Fitting a nanobody to a LysR substrate binding domain

How does a protein grip a surface where charged side chains, exposed backbone and a few greasy residues lie side by side? Each polar group it covers gives up water and needs something in return. That is the problem at this site on a LysR substrate binding domain from Eubacteriales. Every structure and outcome here is computed, so the effects on binding, however believable, remain predictions.

Our target is: MLGEDSLALGFVCGDYEGAVNKVLVKQDKAYIVSKYTIDIDKLLQMQRIDYKSNYKSIEILNKCRNERYKENQHKGMFSGYIDFAWKLIDKGLGYTTCFLADEFKNKYNLELYSLLDSRGKNITRNTWFIYSKTKKFNKIEEEFIKFIQDKMISI

We start from this nanobody: QVQLVESGGGLVQAGGSLRLSCAASGSVSIKYYAGWYRQAPGKQREVVATSFSGGNTNYADSVKGRFTISRDNDKNTVDLQMNNLKPEDTADYYCRANHGLTRGGDSDYWGQGTQVTVSS

In silico complex, binder last:
Amino acid sequence: MLGEDSLALGFVCGDYEGAVNKVLVKQDKAYIVSKYTIDIDKLLQMQRIDYKSNYKSIEILNKCRNERYKENQHKGMFSGYIDFAWKLIDKGLGYTTCFLADEFKNKYNLELYSLLDSRGKNITRNTWFIYSKTKKFNKIEEEFIKFIQDKMISI
Amino acid sequence: QVQLVESGGGLVQAGGSLRLSCAASGSVSIKYYAGWYRQAPGKQREVVATSFSGGNTNYADSVKGRFTISRDNDKNTVDLQMNNLKPEDTADYYCRANHGLTRGGDSDYWGQGTQVTVSS
Repeated sequence: MLGEDSLALGFVCGDYEGAVNKVLVKQDKAYIVSKYTIDIDKLLQMQRIDYKSNYKSIEILNKCRNERYKENQHKGMFSGYIDFAWKLIDKGLGYTTCFLADEFKNKYNLELYSLLDSRGKNITRNTWFIYSKTKKFNKIEEEFIKFIQDKMISI
Repeated sequence: QVQLVESGGGLVQAGGSLRLSCAASGSVSIKYYAGWYRQAPGKQREVVATSFSGGNTNYADSVKGRFTISRDNDKNTVDLQMNNLKPEDTADYYCRANHGLTRGGDSDYWGQGTQVTVSS
């Protein structure tokens, strides 16, 4: 639980501004996903399929789209949940952009294109374990923090 | 084995121009993403210019207005026109291509580099 008066410990997606220590626990990478190999030069001419997603993921993908393609708020076809978007893409009806974990299983054998930032690096969505720099934790909490640190550092 | 080949480097006087060319062969495509990078002795490799599908380009602040990246998708080449060269542009220049398609592995390729030396 995280708040202004009582910073403790927790997992957060994206950047967090506060007096906290951070341990990276998960990194998902962004992809363009399509049924067939696409002509990347013609991507803006293809139907984009949008789906329900969280605010931070939408913000990251929109920023990338604006920087890469200078696209003006072109809305895609909204499919609802991402599972339905996958089915539409598998039928060849469009493409989407989404974050995928390393362990993602590509059950429809779809084409994946890495989404890169202006410096040519993968666009990522990070999940951090954070804990207060100033609060004293009990022994159980301290052991949990150490456990997370040891597991993530050894990876 | 060598899938990106840079050419066009050499020695040039300050204020001069050079055109670097990068040719991709085999399965390596420059169509999605290609870029030029440089590394001066003792320094980290830095991005100089990038070109994405759809025509978007980006430049390091230190080269804006002097360098122009261009590509030819039919010939699978990406060039860097370098004008008004300065001694601080001296570096090894590397071509990079990322064809984007991945099935759990890297889609990223680098050339071996071409040396640019700008004398004062």

Numbering runs sequentially along each chain, without an antibody scheme. We compare each candidate with the baseline, the best design so far.

We begin with N56Y, in CDR2. The binder's Asn56 rests against target Arg68 and hydrogen-bonds to the backbone there and at Glu67. The result is a predicted gain, and this becomes the baseline. Tyrosine gives up those bonds but lies against target Glu67, Arg68 and Ser118, so broad contact from a ring seems worth more here.

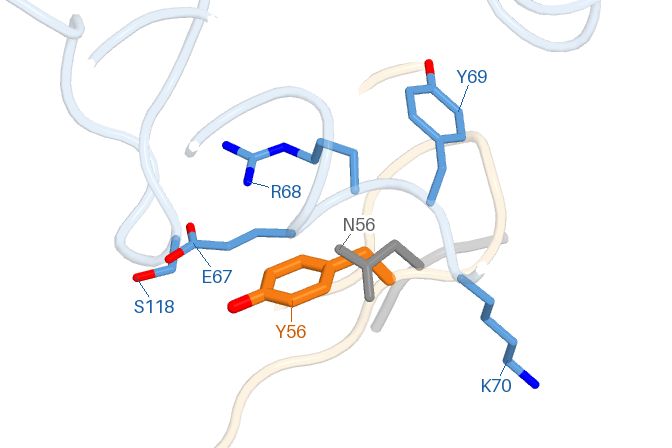
N56Y near target Glu67, Arg68 and Ser118, with the old side chain gray, the new one orange and target residues blue. In every panel, a dashed line is a polar contact in that particular model; the text goes by what most predictions agree on, which may be fewer bonds.

Next is R103N, in CDR3, where the arginine forms a salt bridge with target Glu111. Predicted binding holds level, and we keep the baseline. Asparagine hydrogen-bonds to target Glu111 and the backbone of Leu110, which may compensate for the missing charge pair.

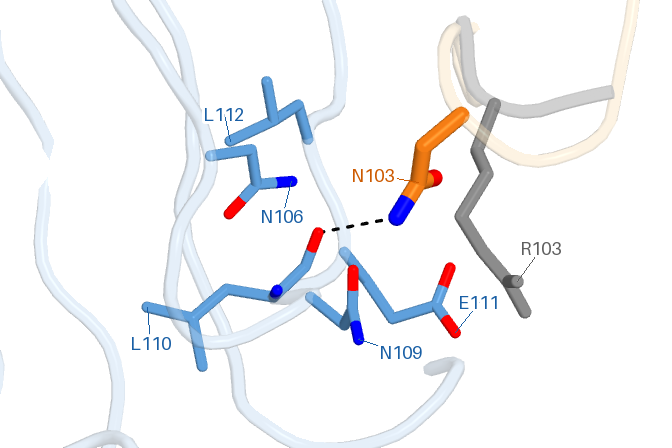
R103N beside target Leu110 and Glu111.

K31T shortens a CDR1 lysine that, in this baseline's model, only grazes target Asp39 and Asp41. The prediction hardly moves, so lysine stays. Threonine just brushes target Asp41; apparently one marginal contact has replaced another.

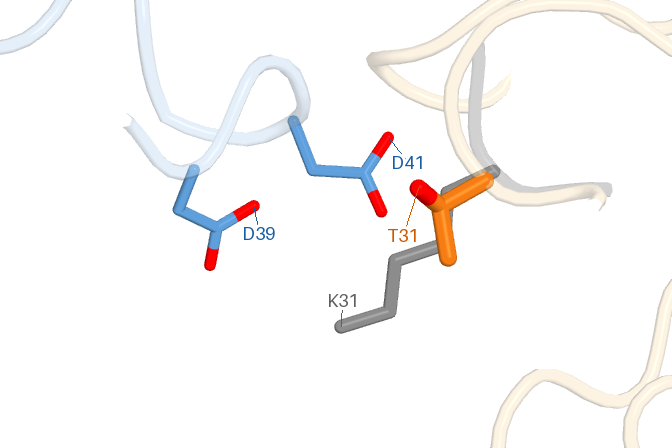
K31T near target Asp39 and Asp41.

T102I alters a CDR3 threonine that leans on target Tyr31 and hydrogen-bonds with the backbone of target Leu112. We see neither a predicted gain nor a loss, and leave it behind. Isoleucine touches both residues and preserves the backbone-to-backbone bond, which may matter more than the side chain.

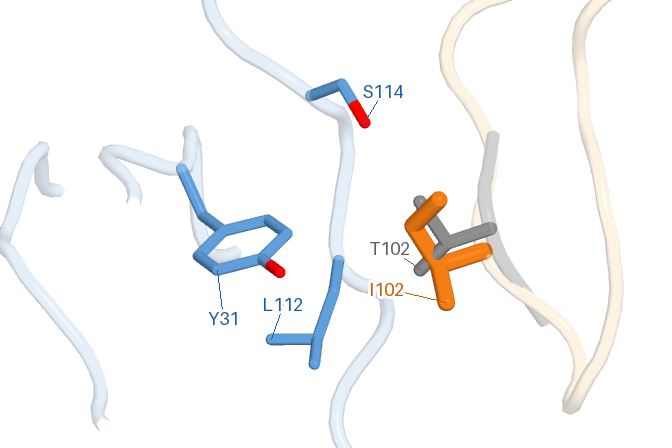
T102I beside target Tyr31 and Leu112.

Y33F removes the hydroxyl from a CDR1 ring that sits against target Leu116 and Gly120. This brings a predicted gain, and we carry it forward. Phenylalanine keeps the same partners, while binder Thr50 picks up target Arg119 and a few contacts elsewhere fade. Perhaps the hydroxyl was costly to bury beside a leucine, though the contacts do not settle it.

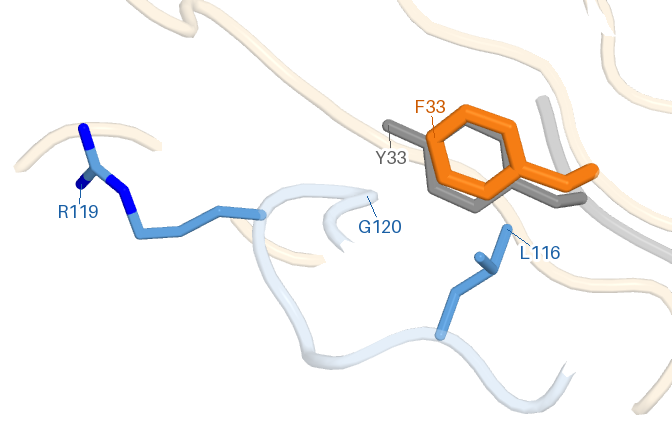
Y33F against target Leu116 and Gly120.

F52Y adds a hydroxyl to a CDR2 ring nestled among target Arg68, Leu116 and Ser118. Here we get a predicted loss, so phenylalanine remains. Tyrosine hydrogen-bonds to the target backbone at Leu116 and Asp117 but loses Ser118. The new bonds may not repay the cost of shedding water and shifting the ring.

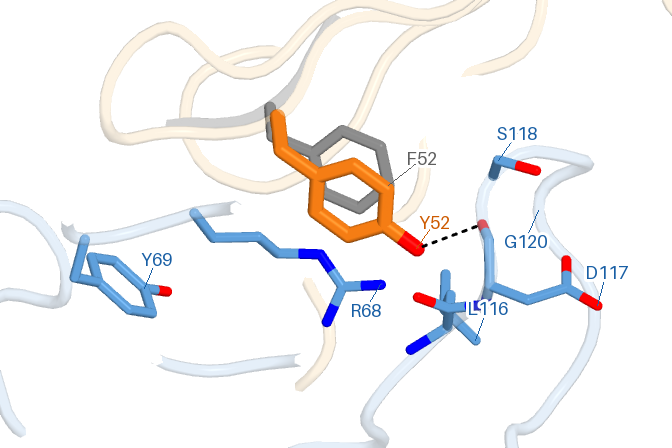
F52Y among target Arg68, Leu116, Asp117 and Ser118.

G100D puts a side chain on a CDR3 glycine whose backbone hydrogen-bonds with that of target Ser114. A predicted loss follows, and we discard it. Aspartate makes only glancing contacts, and that bond disappears, along with binder Thr102's backbone bond to target Leu112 and binder Arg103's salt bridge to target Glu111. The loop probably needs glycine's small size or flexibility to lie this close.

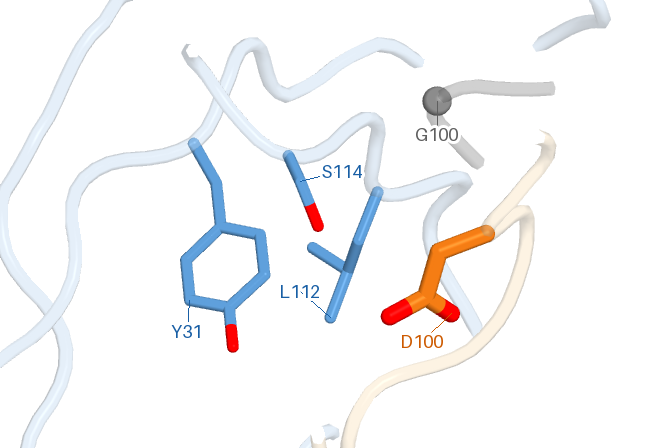
G100D near target Tyr31, Leu112 and Ser114, with the old binder laid onto the new pose.

F52W/S53D changes neighbours in CDR2: Phe52, which contacts target Arg68, Leu116 and Ser118, and Ser53, which touches target Ile40. The predicted loss is large, and neither mutation is kept. Tryptophan trades target Leu116 for Asp117, while the new aspartate lands close to target Asp39 and Asp41. Charge repulsion and a poorly fitting ring are both plausible, and we cannot separate them.

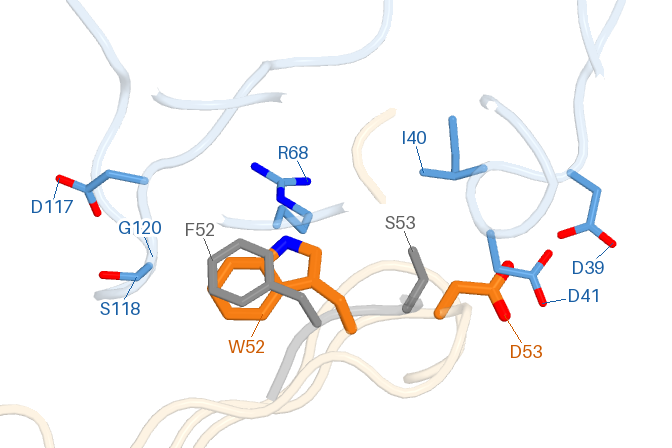
F52W/S53D near target Asp39, Asp41, Arg68 and Asp117.

With F33N, a small amide replaces the binder's ring against target Leu116 and Gly120. It produces a large predicted loss, and the baseline stands. The model cannot place this variant reliably, so we have no new contacts to read. Since tyrosine also does better than asparagine, the position likely needs hydrophobic bulk.

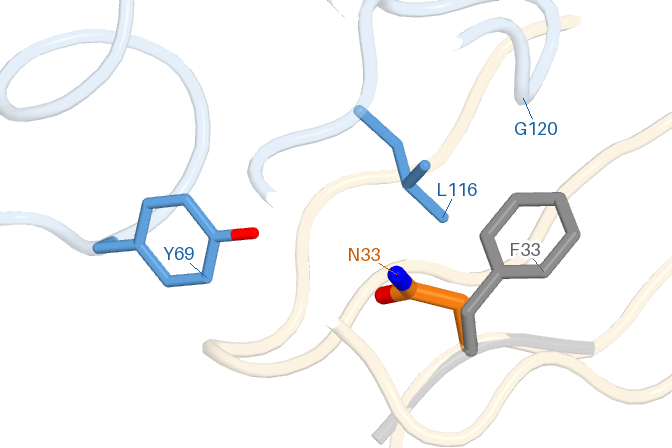
F33N near target Leu116 and Gly120, with the variant laid onto the earlier design's pose.

N98Y enlarges a CDR3 asparagine that also touches target Leu116. The prediction is essentially unchanged, and we retain asparagine. Tyrosine keeps that contact and adds packing and a hydrogen bond with target Ser114. The contacts do not explain why this earns nothing.

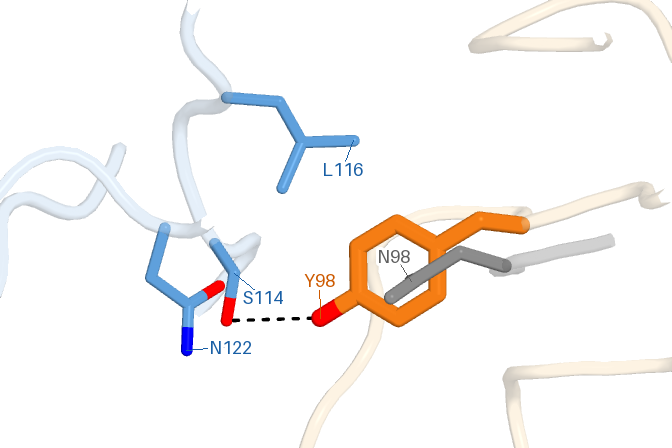
N98Y beside target Ser114 and Leu116.

Y56F takes the hydroxyl off the binder's ring along target Glu67, Arg68 and Ser118. It comes out about even, so tyrosine stays. Phenylalanine meets the same residues, supporting the idea that the ring does the work.

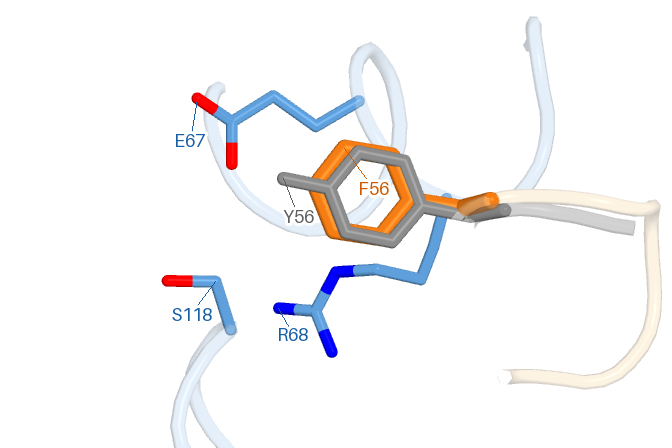
Y56F along target Glu67, Arg68 and Ser118.

K31S/Y56N replaces binder Lys31, now modelled in a salt bridge with target Asp39, and binder Tyr56, which covers target Glu67, Arg68 and Ser118. Together they give a predicted loss and are dropped. Serine finds no steady partner, and asparagine only bonds to the backbone of target Arg68. Our opening candidate makes the missing ring a likely cause, although the lost salt bridge may contribute.

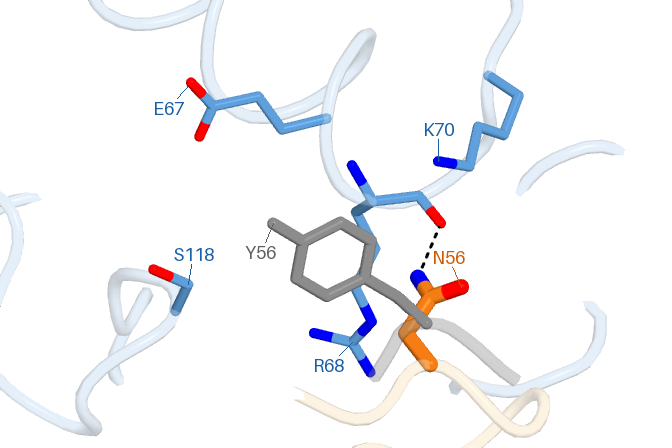
The Y56N mutation near target Glu67, Arg68 and Ser118.

G54V adds bulk to a CDR2 glycine at the fringe of target Asp41 and Lys70. Predicted binding is much as before, and we keep glycine. Valine reaches target Arg68 and Tyr69, but binder Phe52 loses target Ser118, so the effects may cancel.

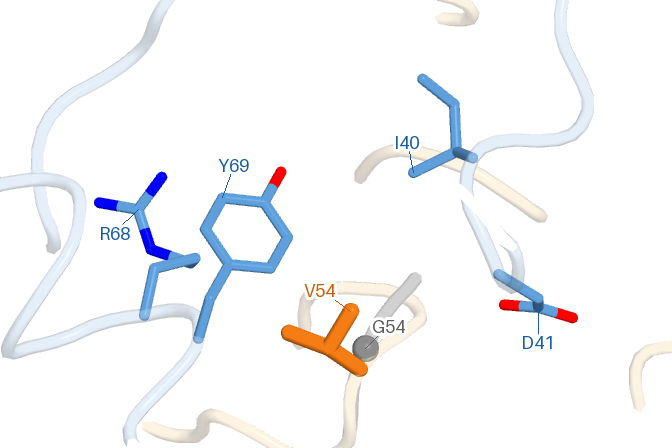
G54V near target Asp41, Arg68 and Tyr69.

K31H/T102D changes binder Lys31, paired with target Asp39, and binder Thr102, which meets target Tyr31 and the backbone of Leu112. The pair yields a predicted gain and becomes our baseline. Histidine hydrogen-bonds to target Asp41. Aspartate keeps the threonine's contacts and adds a hydrogen bond to target Tyr31, presumably through the tyrosine's hydroxyl. Either new bond could help, but neither mutation is tested alone.

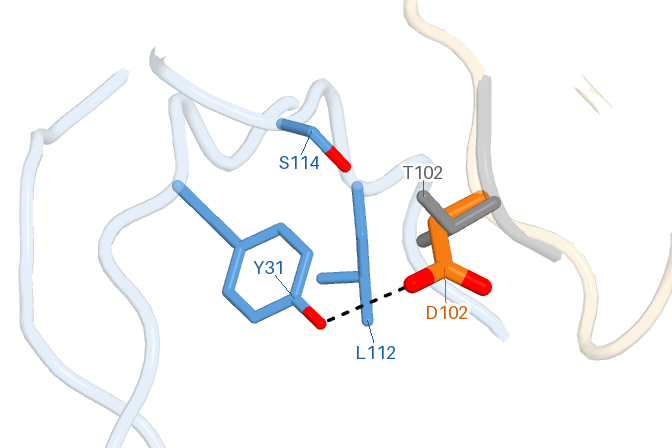
The T102D mutation beside target Tyr31 and Leu112.

S107N lengthens a CDR3 serine that has no lasting contact with the target. No real change is predicted, and the baseline holds. Asparagine reaches target Ser114 with a hydrogen bond, which may be little better than one to water.

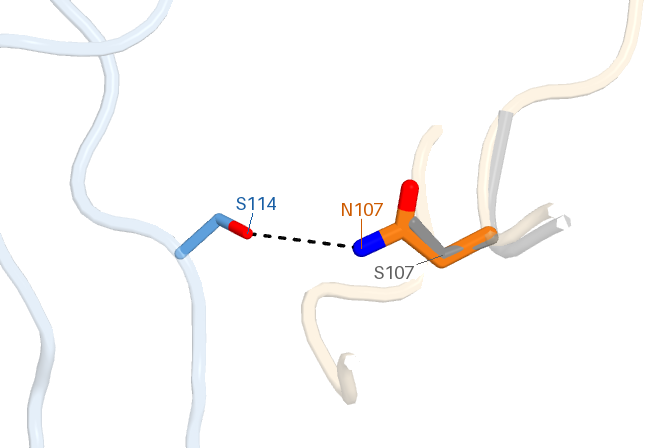
S107N near target Ser114.

R96T shortens a CDR3 arginine that hydrogen-bonds to the backbone of target Gly120. The comparison is roughly a tie, so arginine remains. Threonine has no steady target contact, but binder Tyr32 picks up target Leu116, and binder Phe33 picks up target Arg119. The lost bond may be minor, or offset by these contacts.

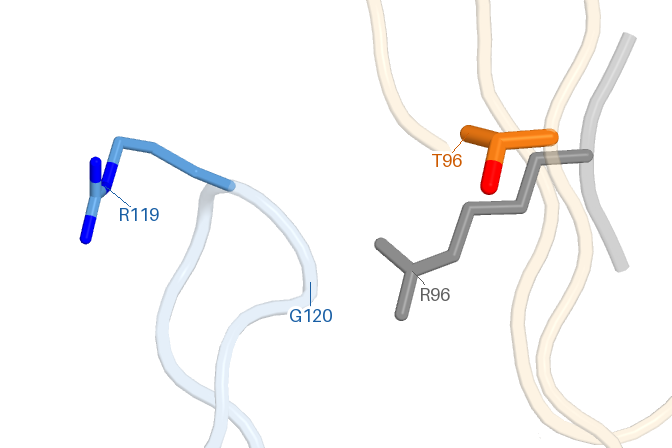
R96T near target Arg119 and Gly120.

The best design overall carries K31H/Y33F/N56Y/T102D. It shows a large predicted gain over the start, with moderate confidence in the modelled interface.

Its sequence is: QVQLVESGGGLVQAGGSLRLSCAASGSVSIHYFAGWYRQAPGKQREVVATSFSGGYTNYADSVKGRFTISRDNDKNTVDLQMNNLKPEDTADYYCRANHGLDRGGDSDYWGQGTQVTVSS

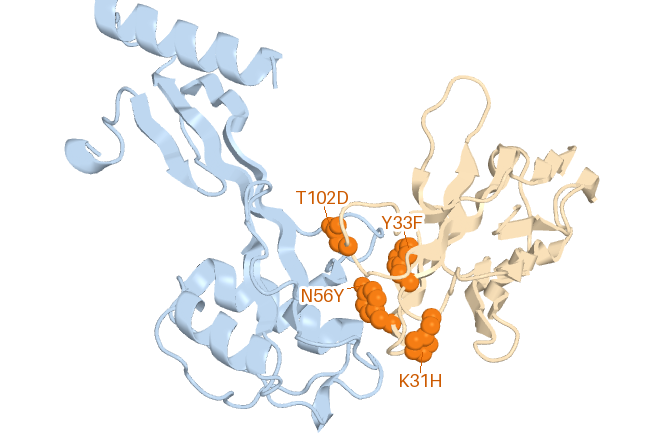
The final complex, with the target pale blue, the binder pale orange and side chains that differ from the start as orange spheres.

So what does this target want? The predictions favor aromatic rings over its stretch from Leu116 to Gly120 and around Arg68. That means phenylalanine at binder positions 33 and 52, and either tyrosine or phenylalanine at 56. They also favor glycine at binder position 100, where CDR3 pairs its backbone with the target strand from Leu112 to Ser114. Histidine at binder position 31 and aspartate at 102 are favored as a pair, offering hydrogen bonds to target Asp41 and Tyr31.

Binder positions 54, 96, 98, 103 and 107 tolerate the substitutions tried, with no predicted gain even where contacts are added. The predictions argue against a small polar residue at binder position 33, a hydroxyl on the ring at 33 or 52, and aspartate at 100. They also disfavor combining a larger ring at 52 with an acid at 53, close to the target's Asp39 and Asp41.